# Nanobody substitutions against an archaeal PRC-barrel protein

The starting design is a 114-residue nanobody that lies against a strand and neighbouring residues of a PRC-barrel domain-containing protein from unclassified Candidatus Bathyarchaeota. All structures and binding effects here are computed rather than measured, and they may be mistaken.

Target sequence: MFMRPSELEGKNVIETGGRILGTVSGIEFDLSSWKVTHLKVQLSYDSVESLGYKRPRLGRVEIKVPVDVVKAVSDVITIDKSIKDLRRPT

Starting design: QVQLVETGGGLVQPGGSLRLSCTASGFSGSIVRWTWYRQAPGKQRELVAVINLLSGSINYTDSVRGRFTISRDNTKNMVYLQMNSLKPEDTAVYYCNVLGLTSWGQGTQVTVSS

The two are predicted to dock like this:
């Protein structure tokens, strides 16, 4: 089974509490192994401050989510980390 | 609802082999992370193997590394655990888990006995 990167883009990423973390904006590879390492996730409006980021005046906050925390891909992507688990260190 | 069915257990002699299967049904997407656990009588359930189908990463607990192999079916929500060079210490009920489910299936019994 395979999927084009464009088919992942725009899918909601659902954290363990059932909240929308954000939407997939891309993927990252390790070119030495040709393995996908991260999803790039544009944070939802509500998640930006919950994760400890400042809201920018323009644009959106994007984070990297390691694929090792991805549980499943369907109409949505489910992960095994909560917003609390993903919050920036202070 | 997601249902998991573990099969392939049995009674084997030390040094023998078994192949376990885990089939997931009731989920229309692709399950990315599959885990095998085992539980011997009187012990806590322990992790055996994990595969992440998105990254291709595979990890094993030390006691089975080199003897067990986790793999996938290319066409189904299904994974295998090939168990070679089995030892009496591998005797347990083997379970698979996906999606972080808190309920467990019946598992499949593996008994390694001379």
């Amino acid at each position: 089974m395979f999927m084009r990167p464009s088919e992942l883009e725009g899918k909601n990423v659902i954290e363990t509490g059932g909240r929308i973390l954000g939407t997939v904006s891309g993927i990252e590879f390790d070119l030495s192994s040709w393995k996908v390492t991260h999803l790039k996730v544009q944070l939802s409006y509500d998640s930006v401050e919950s994760l400890g980021y400042k809201r920018p005046r323009l644009g959106r906050v994007e984070i990297k989510v390691p694929v090792d925390v991805v549980k499943a891909v369907s109409d949505v992507i489910t992960i095994d980390k909560s917003i609390k688990d993903l919050r920036r260190p202070t | 609802q997601v249902q998991l069915v573990e099969t392939g257990g049995g009674l084997v002699q030390p040094g023998g082999s078994l192949r376990l299967s885990c089939t997931a049904s009731g989920f229309s997407g692709s399950i990315v992370r599959w885990t095998w656990y085992r539980q011997a009588p009187g012990k806590q359930r322990e992790l055996v193997a994990v595969i992440n189908l998105l990254s291709g990463s595979i990890n094993y607990t030390d006691s089975v590394r080199g003897r067990f192999t986790i793999s996938r079916d290319n066409t189904k929500n299904m994974v295998y655990l090939q168990m070679n060079s089995l030892k009496p210490e591998d005797t347990a009920v083997y379970y698979c888990n996906v999606l972080g489910l808190t309920s467990w299936g019946q598992g499949t019994q593996v008994t390694v006995s001379s």

Residues are numbered sequentially along each chain, without an antibody numbering scheme, and every substitution is in the binder.

CDR1 runs along the target's Lys71–Val73 strand, where binder Ser30, Val32 and Arg33 make backbone hydrogen bonds. Binder Phe27 rests on target Ala72, and Arg33 forms a salt bridge with target Asp80. In CDR2, Asn52, Leu54 and Ser55 meet the target's helical Val67 and Asp68, with Leu54 also reaching target Val70. In CDR3, Leu99 lies against target Lys71 and Ala72.

## Trial 1: Ser55Gly

Ser55 in CDR2 hydrogen-bonds to target Asp68. In the model, Ser55Gly appears to impair binding. The variant has no reliable pose from which to read contacts. Glycine lacks a hydroxyl to offer the carboxylate and makes the loop more flexible, and either could explain the loss. Ser55 stays.

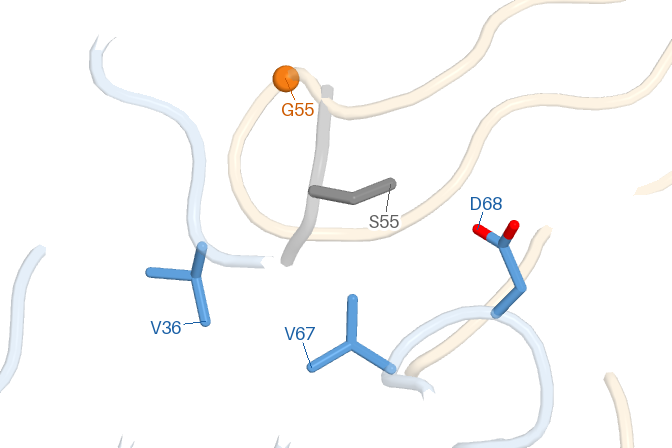
Ser55Gly overlaid on the earlier design's pose near target Val67 and Asp68, with the old side chain in gray, the new in orange and target residues in blue. Here and below, any dashes link polar atoms that lie close in one sampled model; a bond that most other predictions lack is treated as absent in the text.

## Trial 2: Asn52Asp

Asn52 in CDR2 hydrogen-bonds to the backbone of target Val67. With Asn52Asp, the predicted hold on the target is looser, and the binder cannot be placed with confidence. Aspartate has nearly the same shape but no amide to donate a hydrogen bond, and its negative charge probably sits poorly near target Asp68. Asn52 stays.

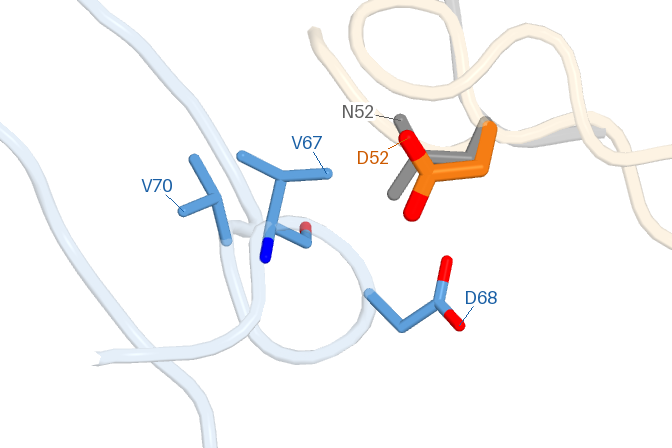
Asn52Asp overlaid on the earlier design's pose, beside target Val67, Asp68 and Val70.

## Trial 3: Ser55Asp

Ser55, the hydrogen-bond partner of target Asp68, now becomes an acid. Ser55Asp is expected to weaken binding, and the pose is uncertain. Like glycine, aspartate cannot supply the hydroxyl, which suggests that this donor matters. It may also repel Asp68. The substitution is dropped.

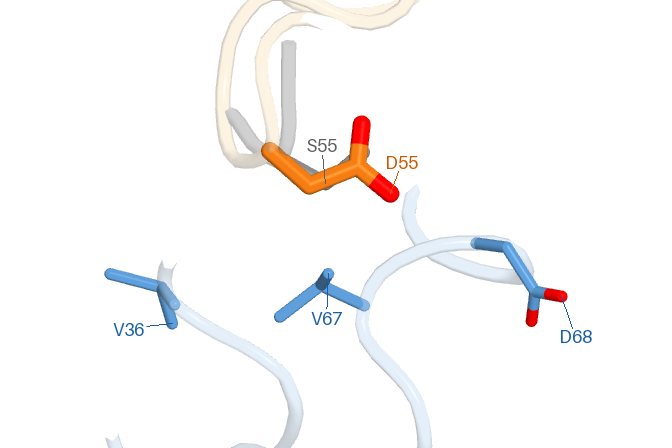
Ser55Asp with target Val36, Val67 and Asp68.

## Trial 4: Gly100Asp

Gly100 in CDR3 only grazes target Lys71. With Gly100Asp, the variant is predicted to outperform the running best. The new carboxylate forms a salt bridge with Lys71. That pairing seems to outweigh both the nearby like charge of target Asp80 and the loss of binder Leu99's backbone hydrogen bond to Lys71. Asp100 is carried forward.

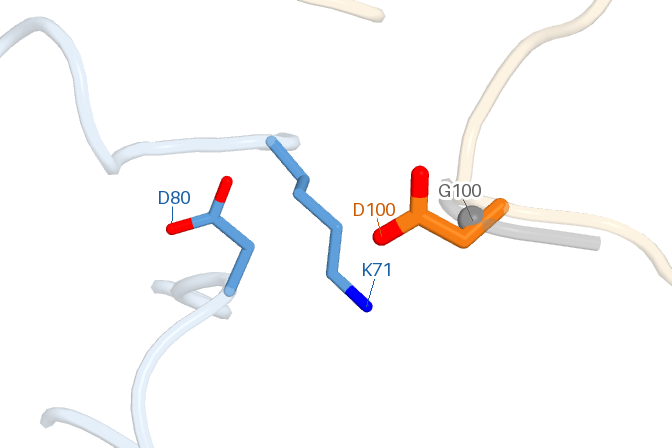
Gly100Asp with target Lys71 and Asp80.

## Trial 5: Ser30Ile and Asp100Gly

Ser30 in CDR1 makes a backbone-to-backbone hydrogen bond with target Val73, while Asp100 pairs with target Lys71 close to target Asp80. Together, Ser30Ile and Asp100Gly appear to have little effect on modelled binding.

Ile30 keeps the backbone bond and leans on target Met1, whereas Gly100 makes no lasting contact. Since glycine at 100 fared worse than aspartate in trial 4, the added nonpolar contact may be offsetting the lost salt bridge. Neither substitution is kept.

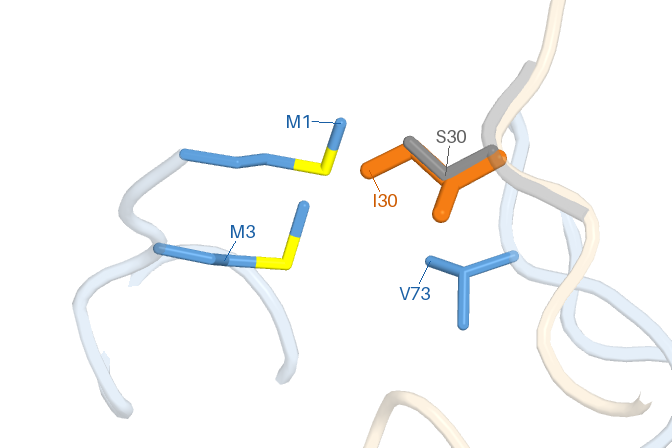
Ser30Ile with target Met1, Met3 and Val73.

## Trial 6: Leu54Asn

Leu54 in CDR2 sits against target Val67 and Val70. Leu54Asn makes the predicted hold much looser, and no dependable pose emerges. Asparagine is similar in size but polar, so burying it against valines would cost it water without supplying a hydrogen-bond partner. This spot probably needs a hydrophobic side chain, and Leu54 stays.

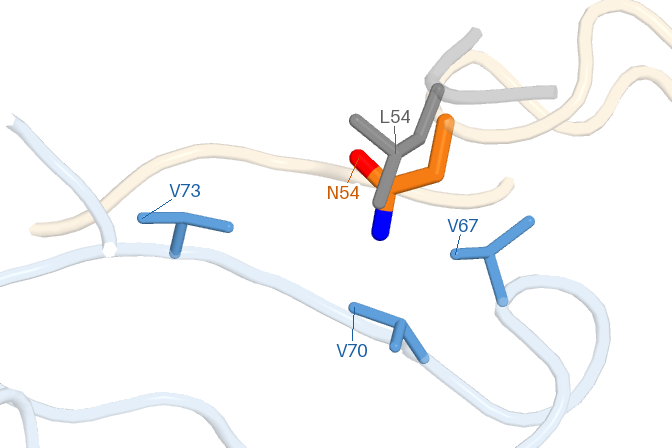
Leu54Asn overlaid on the earlier design's pose, near target Val67, Val70 and Val73.

## Trial 7: Arg33Leu and Leu99Tyr

Arg33 in CDR1 bonds through its backbone to target Lys71 and lies against target Asp80 in a salt bridge. Leu99 in CDR3 touches target Lys71. Arg33Leu with Leu99Tyr is expected to weaken binding greatly.

The variant's placement is unreliable. Leucine cannot pair with Asp80, and tyrosine could crowd Lys71, but the joint change does not show which matters more. Both are dropped.

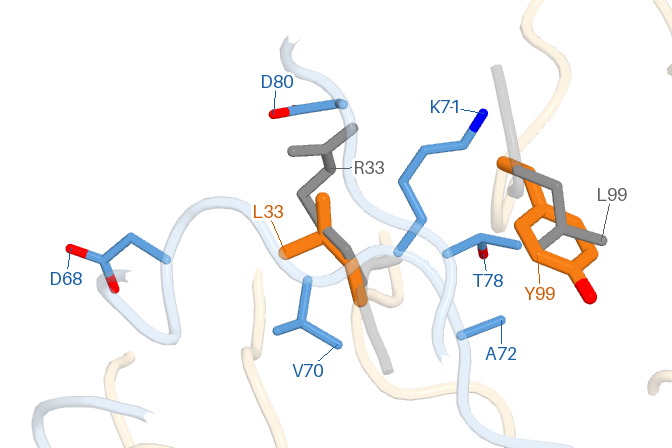
Arg33Leu and Leu99Tyr among target residues including Lys71, Ala72 and Asp80.

## Trial 8: Gly29Met and Ser30Phe

In CDR1, Gly29 brushes target Val73 and Ser74, and Ser30 bonds to the backbone of Val73. With Gly29Met and Ser30Phe, the running best is predicted to remain the better binder.

The model finds no convincing pose. The loop may need glycine's flexibility, or the added bulk may not fit beside the strand; the effects cannot be separated. Neither substitution is kept.

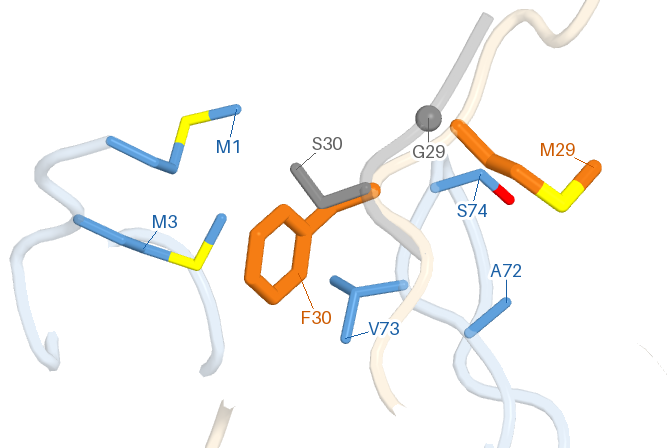
Gly29Met and Ser30Phe with target Met1, Met3, Ala72, Val73 and Ser74.

## Trial 9: Asn52Arg

Asn52 still hydrogen-bonds to the backbone of target Val67. In the model, Asn52Arg appears to improve binding. Arginine instead bonds to the backbone of target Asp68 and lies along that residue. A long, positively charged donor plausibly suits this acidic area, which agrees with aspartate's poor showing here. Arg52 is carried forward.

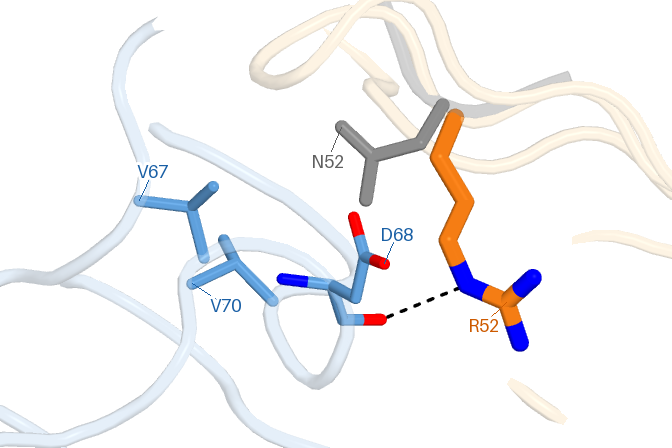
Asn52Arg with target Val67, Asp68 and Val70.

## Trial 10: Val98Pro

Val98 in CDR3 has no consistent contact with the target. With Val98Pro, the predicted hold is tighter. Proline only skims target Lys71, while binder Val32 loses its contact with target Ala72 and binder Leu99 loses its contact with Lys71. The contacts do not explain the gain, though proline may stiffen the loop in a useful shape. Pro98 is carried forward.

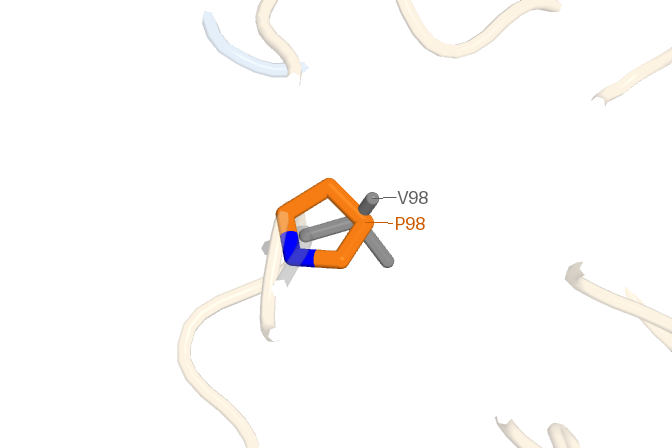
Val98Pro, with no target residue close enough to be drawn.

## Trial 11: Val32Trp

Val32 in CDR1 nestles against target Val70, Lys71 and Val73 and bonds to the backbone of Lys71. Val32Trp is expected to improve binding.

Tryptophan preserves the backbone bond and spreads across target Met3, Val70 and Val73. Elsewhere, binder Phe27 gains contact with target Ser74, and binder Leu54 loses target Val70. The large ring probably covers this hydrophobic patch more fully than valine can. Trp32 is carried forward.

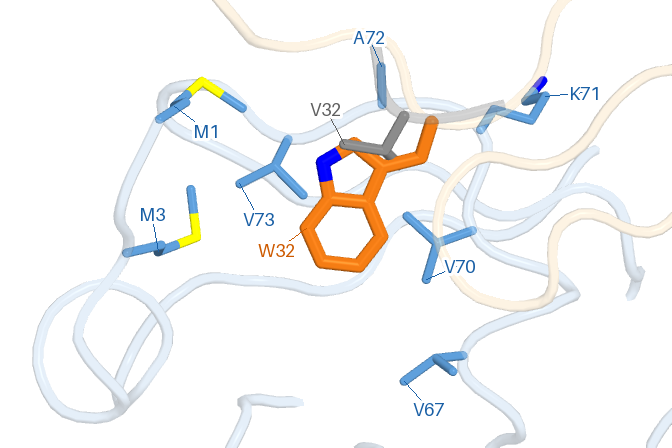
Val32Trp among target residues including Met3, Val70, Lys71 and Val73.

## Trial 12: Arg52Gln

Arg52 lies along target Asp68, bonds to its backbone and, in the current running best, also forms a salt bridge with target Asp80. With Arg52Gln, the running best is predicted to be the better binder by far.

No trustworthy pose is found. Glutamine can donate hydrogen bonds but is shorter and uncharged, so donating alone is probably not enough to replace arginine. Arg52 stays.

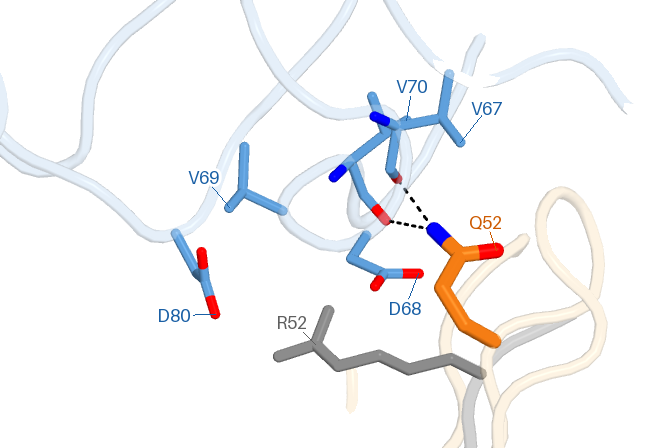
Arg52Gln with target Val67, Asp68, Val70 and Asp80.

## Trial 13: Ser57Asn

Ser57 in CDR2 makes only glancing contact with target Asp68. Ser57Asn appears to leave modelled binding about the same. Asparagine does hydrogen-bond to Asp68, but a bond at the rim of an interface may merely replace one with water. Ser57 stays.

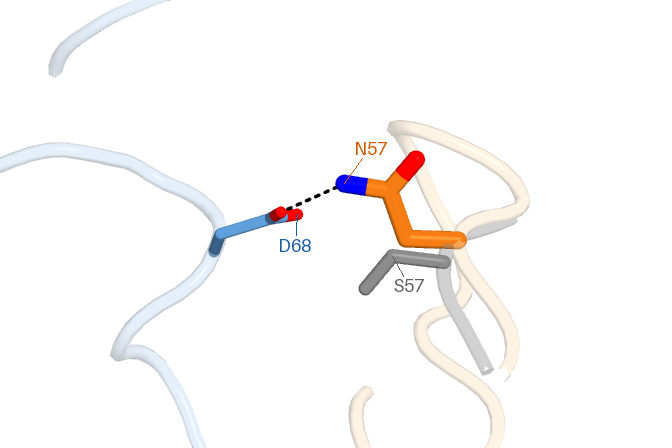
Ser57Asn with target Asp68.

## Trial 14: Ser30Val and Leu54Ile

Ser30 now touches target Met1 as well as bonding to the backbone of target Val73, and Leu54 rests on target Val67. Ser30Val with Leu54Ile gives a tighter predicted hold.

Val30 keeps the backbone bond without touching Met1, and Ile54 stays on Val67. Binder Trp32 now reaches Val67 and the binder's framework Asn74 meets Met1, while Arg52 loses its salt bridge with target Asp80. Both new side chains are β-branched and hydrophobic, and they may settle the loops into a closer fit. Neither can be credited alone, and both are carried forward.

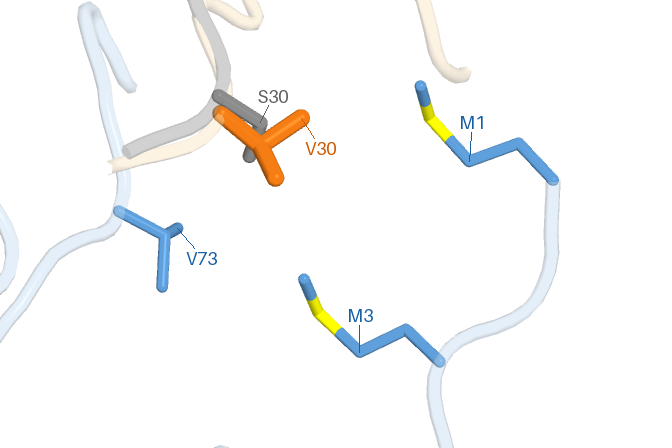
Ser30Val with target Met1, Met3 and Val73.

## Trial 15: Arg52Ile

Arg52 retains its contact with target Asp68 and its hydrogen bond to that residue's backbone. Arg52Ile is expected to weaken binding sharply. Isoleucine still touches Asp68 but loses the bond. A short, branched hydrocarbon seems a poor match for this acidic surface, and the substitution is dropped.

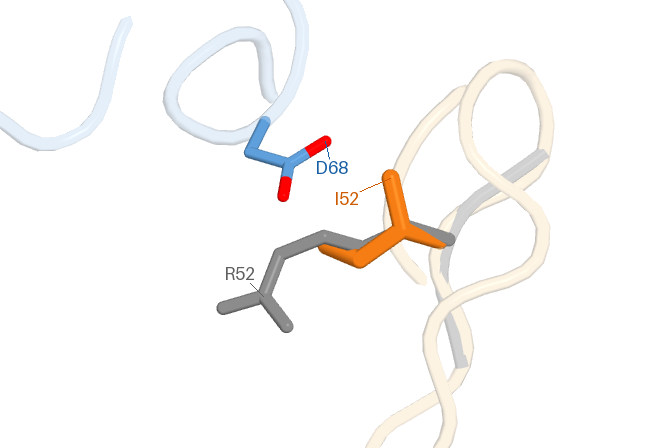
Arg52Ile with target Asp68.

## Trial 16: Arg52Met

The same arginine, lying along target Asp68 and bonded to its backbone, becomes methionine. With Arg52Met, the running best is predicted to stay ahead, though by less than against isoleucine. Methionine keeps the contact without the hydrogen bond. Its flexible chain may mimic arginine's stem while lacking the charged tip. Arg52 stays.

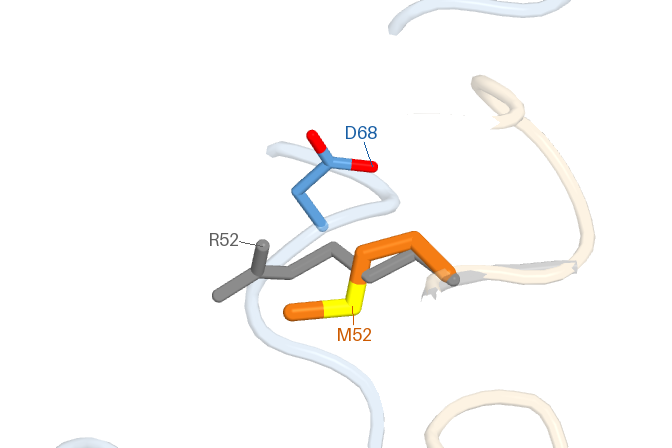
Arg52Met with target Asp68.

## Trial 17: Arg52Pro

Proline now takes the place of Arg52, the partner of target Asp68 and its backbone. In the model, Arg52Pro appears to impair binding severely, leaving the pose unresolved. Proline offers neither charge nor a hydrogen-bond donor, and its ring may distort CDR2. The substitution is dropped.

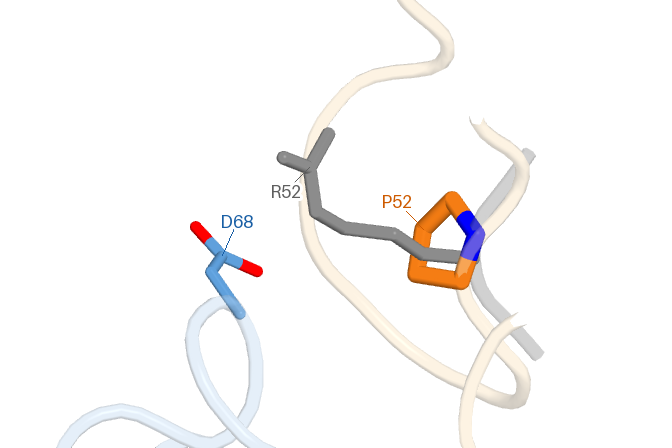
Arg52Pro with target Asp68.

## Trial 18: Ser57Arg

Ser57 remains just within reach of target Asp68. With Ser57Arg, the predicted hold is neither tighter nor looser. Arginine forms a salt bridge with Asp68, yet like asparagine here it brings no clear gain. Binder Arg52 and Ser55 already engage that residue, so another partner may add little. Ser57 stays.

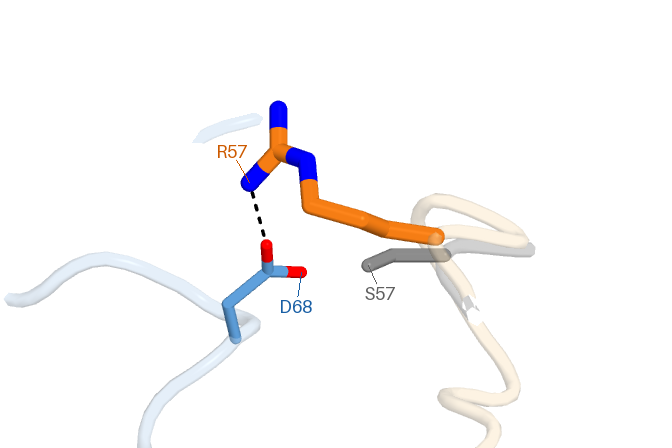
Ser57Arg with target Asp68.

## The resulting design

The best design overall comes from trial 14 and carries Ser30Val, Val32Trp, Asn52Arg, Leu54Ile, Val98Pro and Gly100Asp. It is predicted to bind far better than the starting design, and its interface is modelled with confidence.

Final sequence: QVQLVETGGGLVQPGGSLRLSCTASGFSGVIWRWTWYRQAPGKQRELVAVIRLISGSINYTDSVRGRFTISRDNTKNMVYLQMNSLKPEDTAVYYCNPLDLTSWGQGTQVTVSS

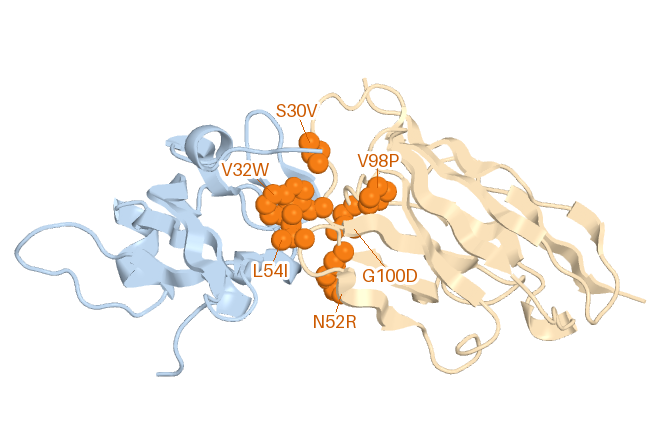
The whole final complex, with the target in pale blue, the binder in pale orange and the side chains that differ from the start as orange spheres.

## What this target wants from a binder

The predictions favor a CDR1 that pairs with the target's strand, through backbone bonds from binder Val30 to Val73 and from binder Trp32 and Arg33 to Lys71. Beside it, they favor hydrophobic cover. Trp32 spans target Leu8, Val67, Val70 and Val73, position 54 puts leucine or isoleucine on Val67, and Phe27 lies on target Ala72 and Ser74.

Around this core, the predictions favor complementary polar groups: Arg52 and the Ser55 hydroxyl at target Asp68, and Asp100 at target Lys71. Arg33 keeps its salt bridge with target Asp80, although its contribution is never tested alone. Proline is favored at 98 for reasons the contacts leave unclear.

The predictions disfavor acids at binder positions 52 and 55, glycine at 55, a polar residue such as asparagine at 54, and every replacement tried for Arg52. They also disfavor Gly29Met with Ser30Phe, and Arg33Leu with Leu99Tyr, as pairs. Extra polar contacts from position 57 bring no clear predicted benefit.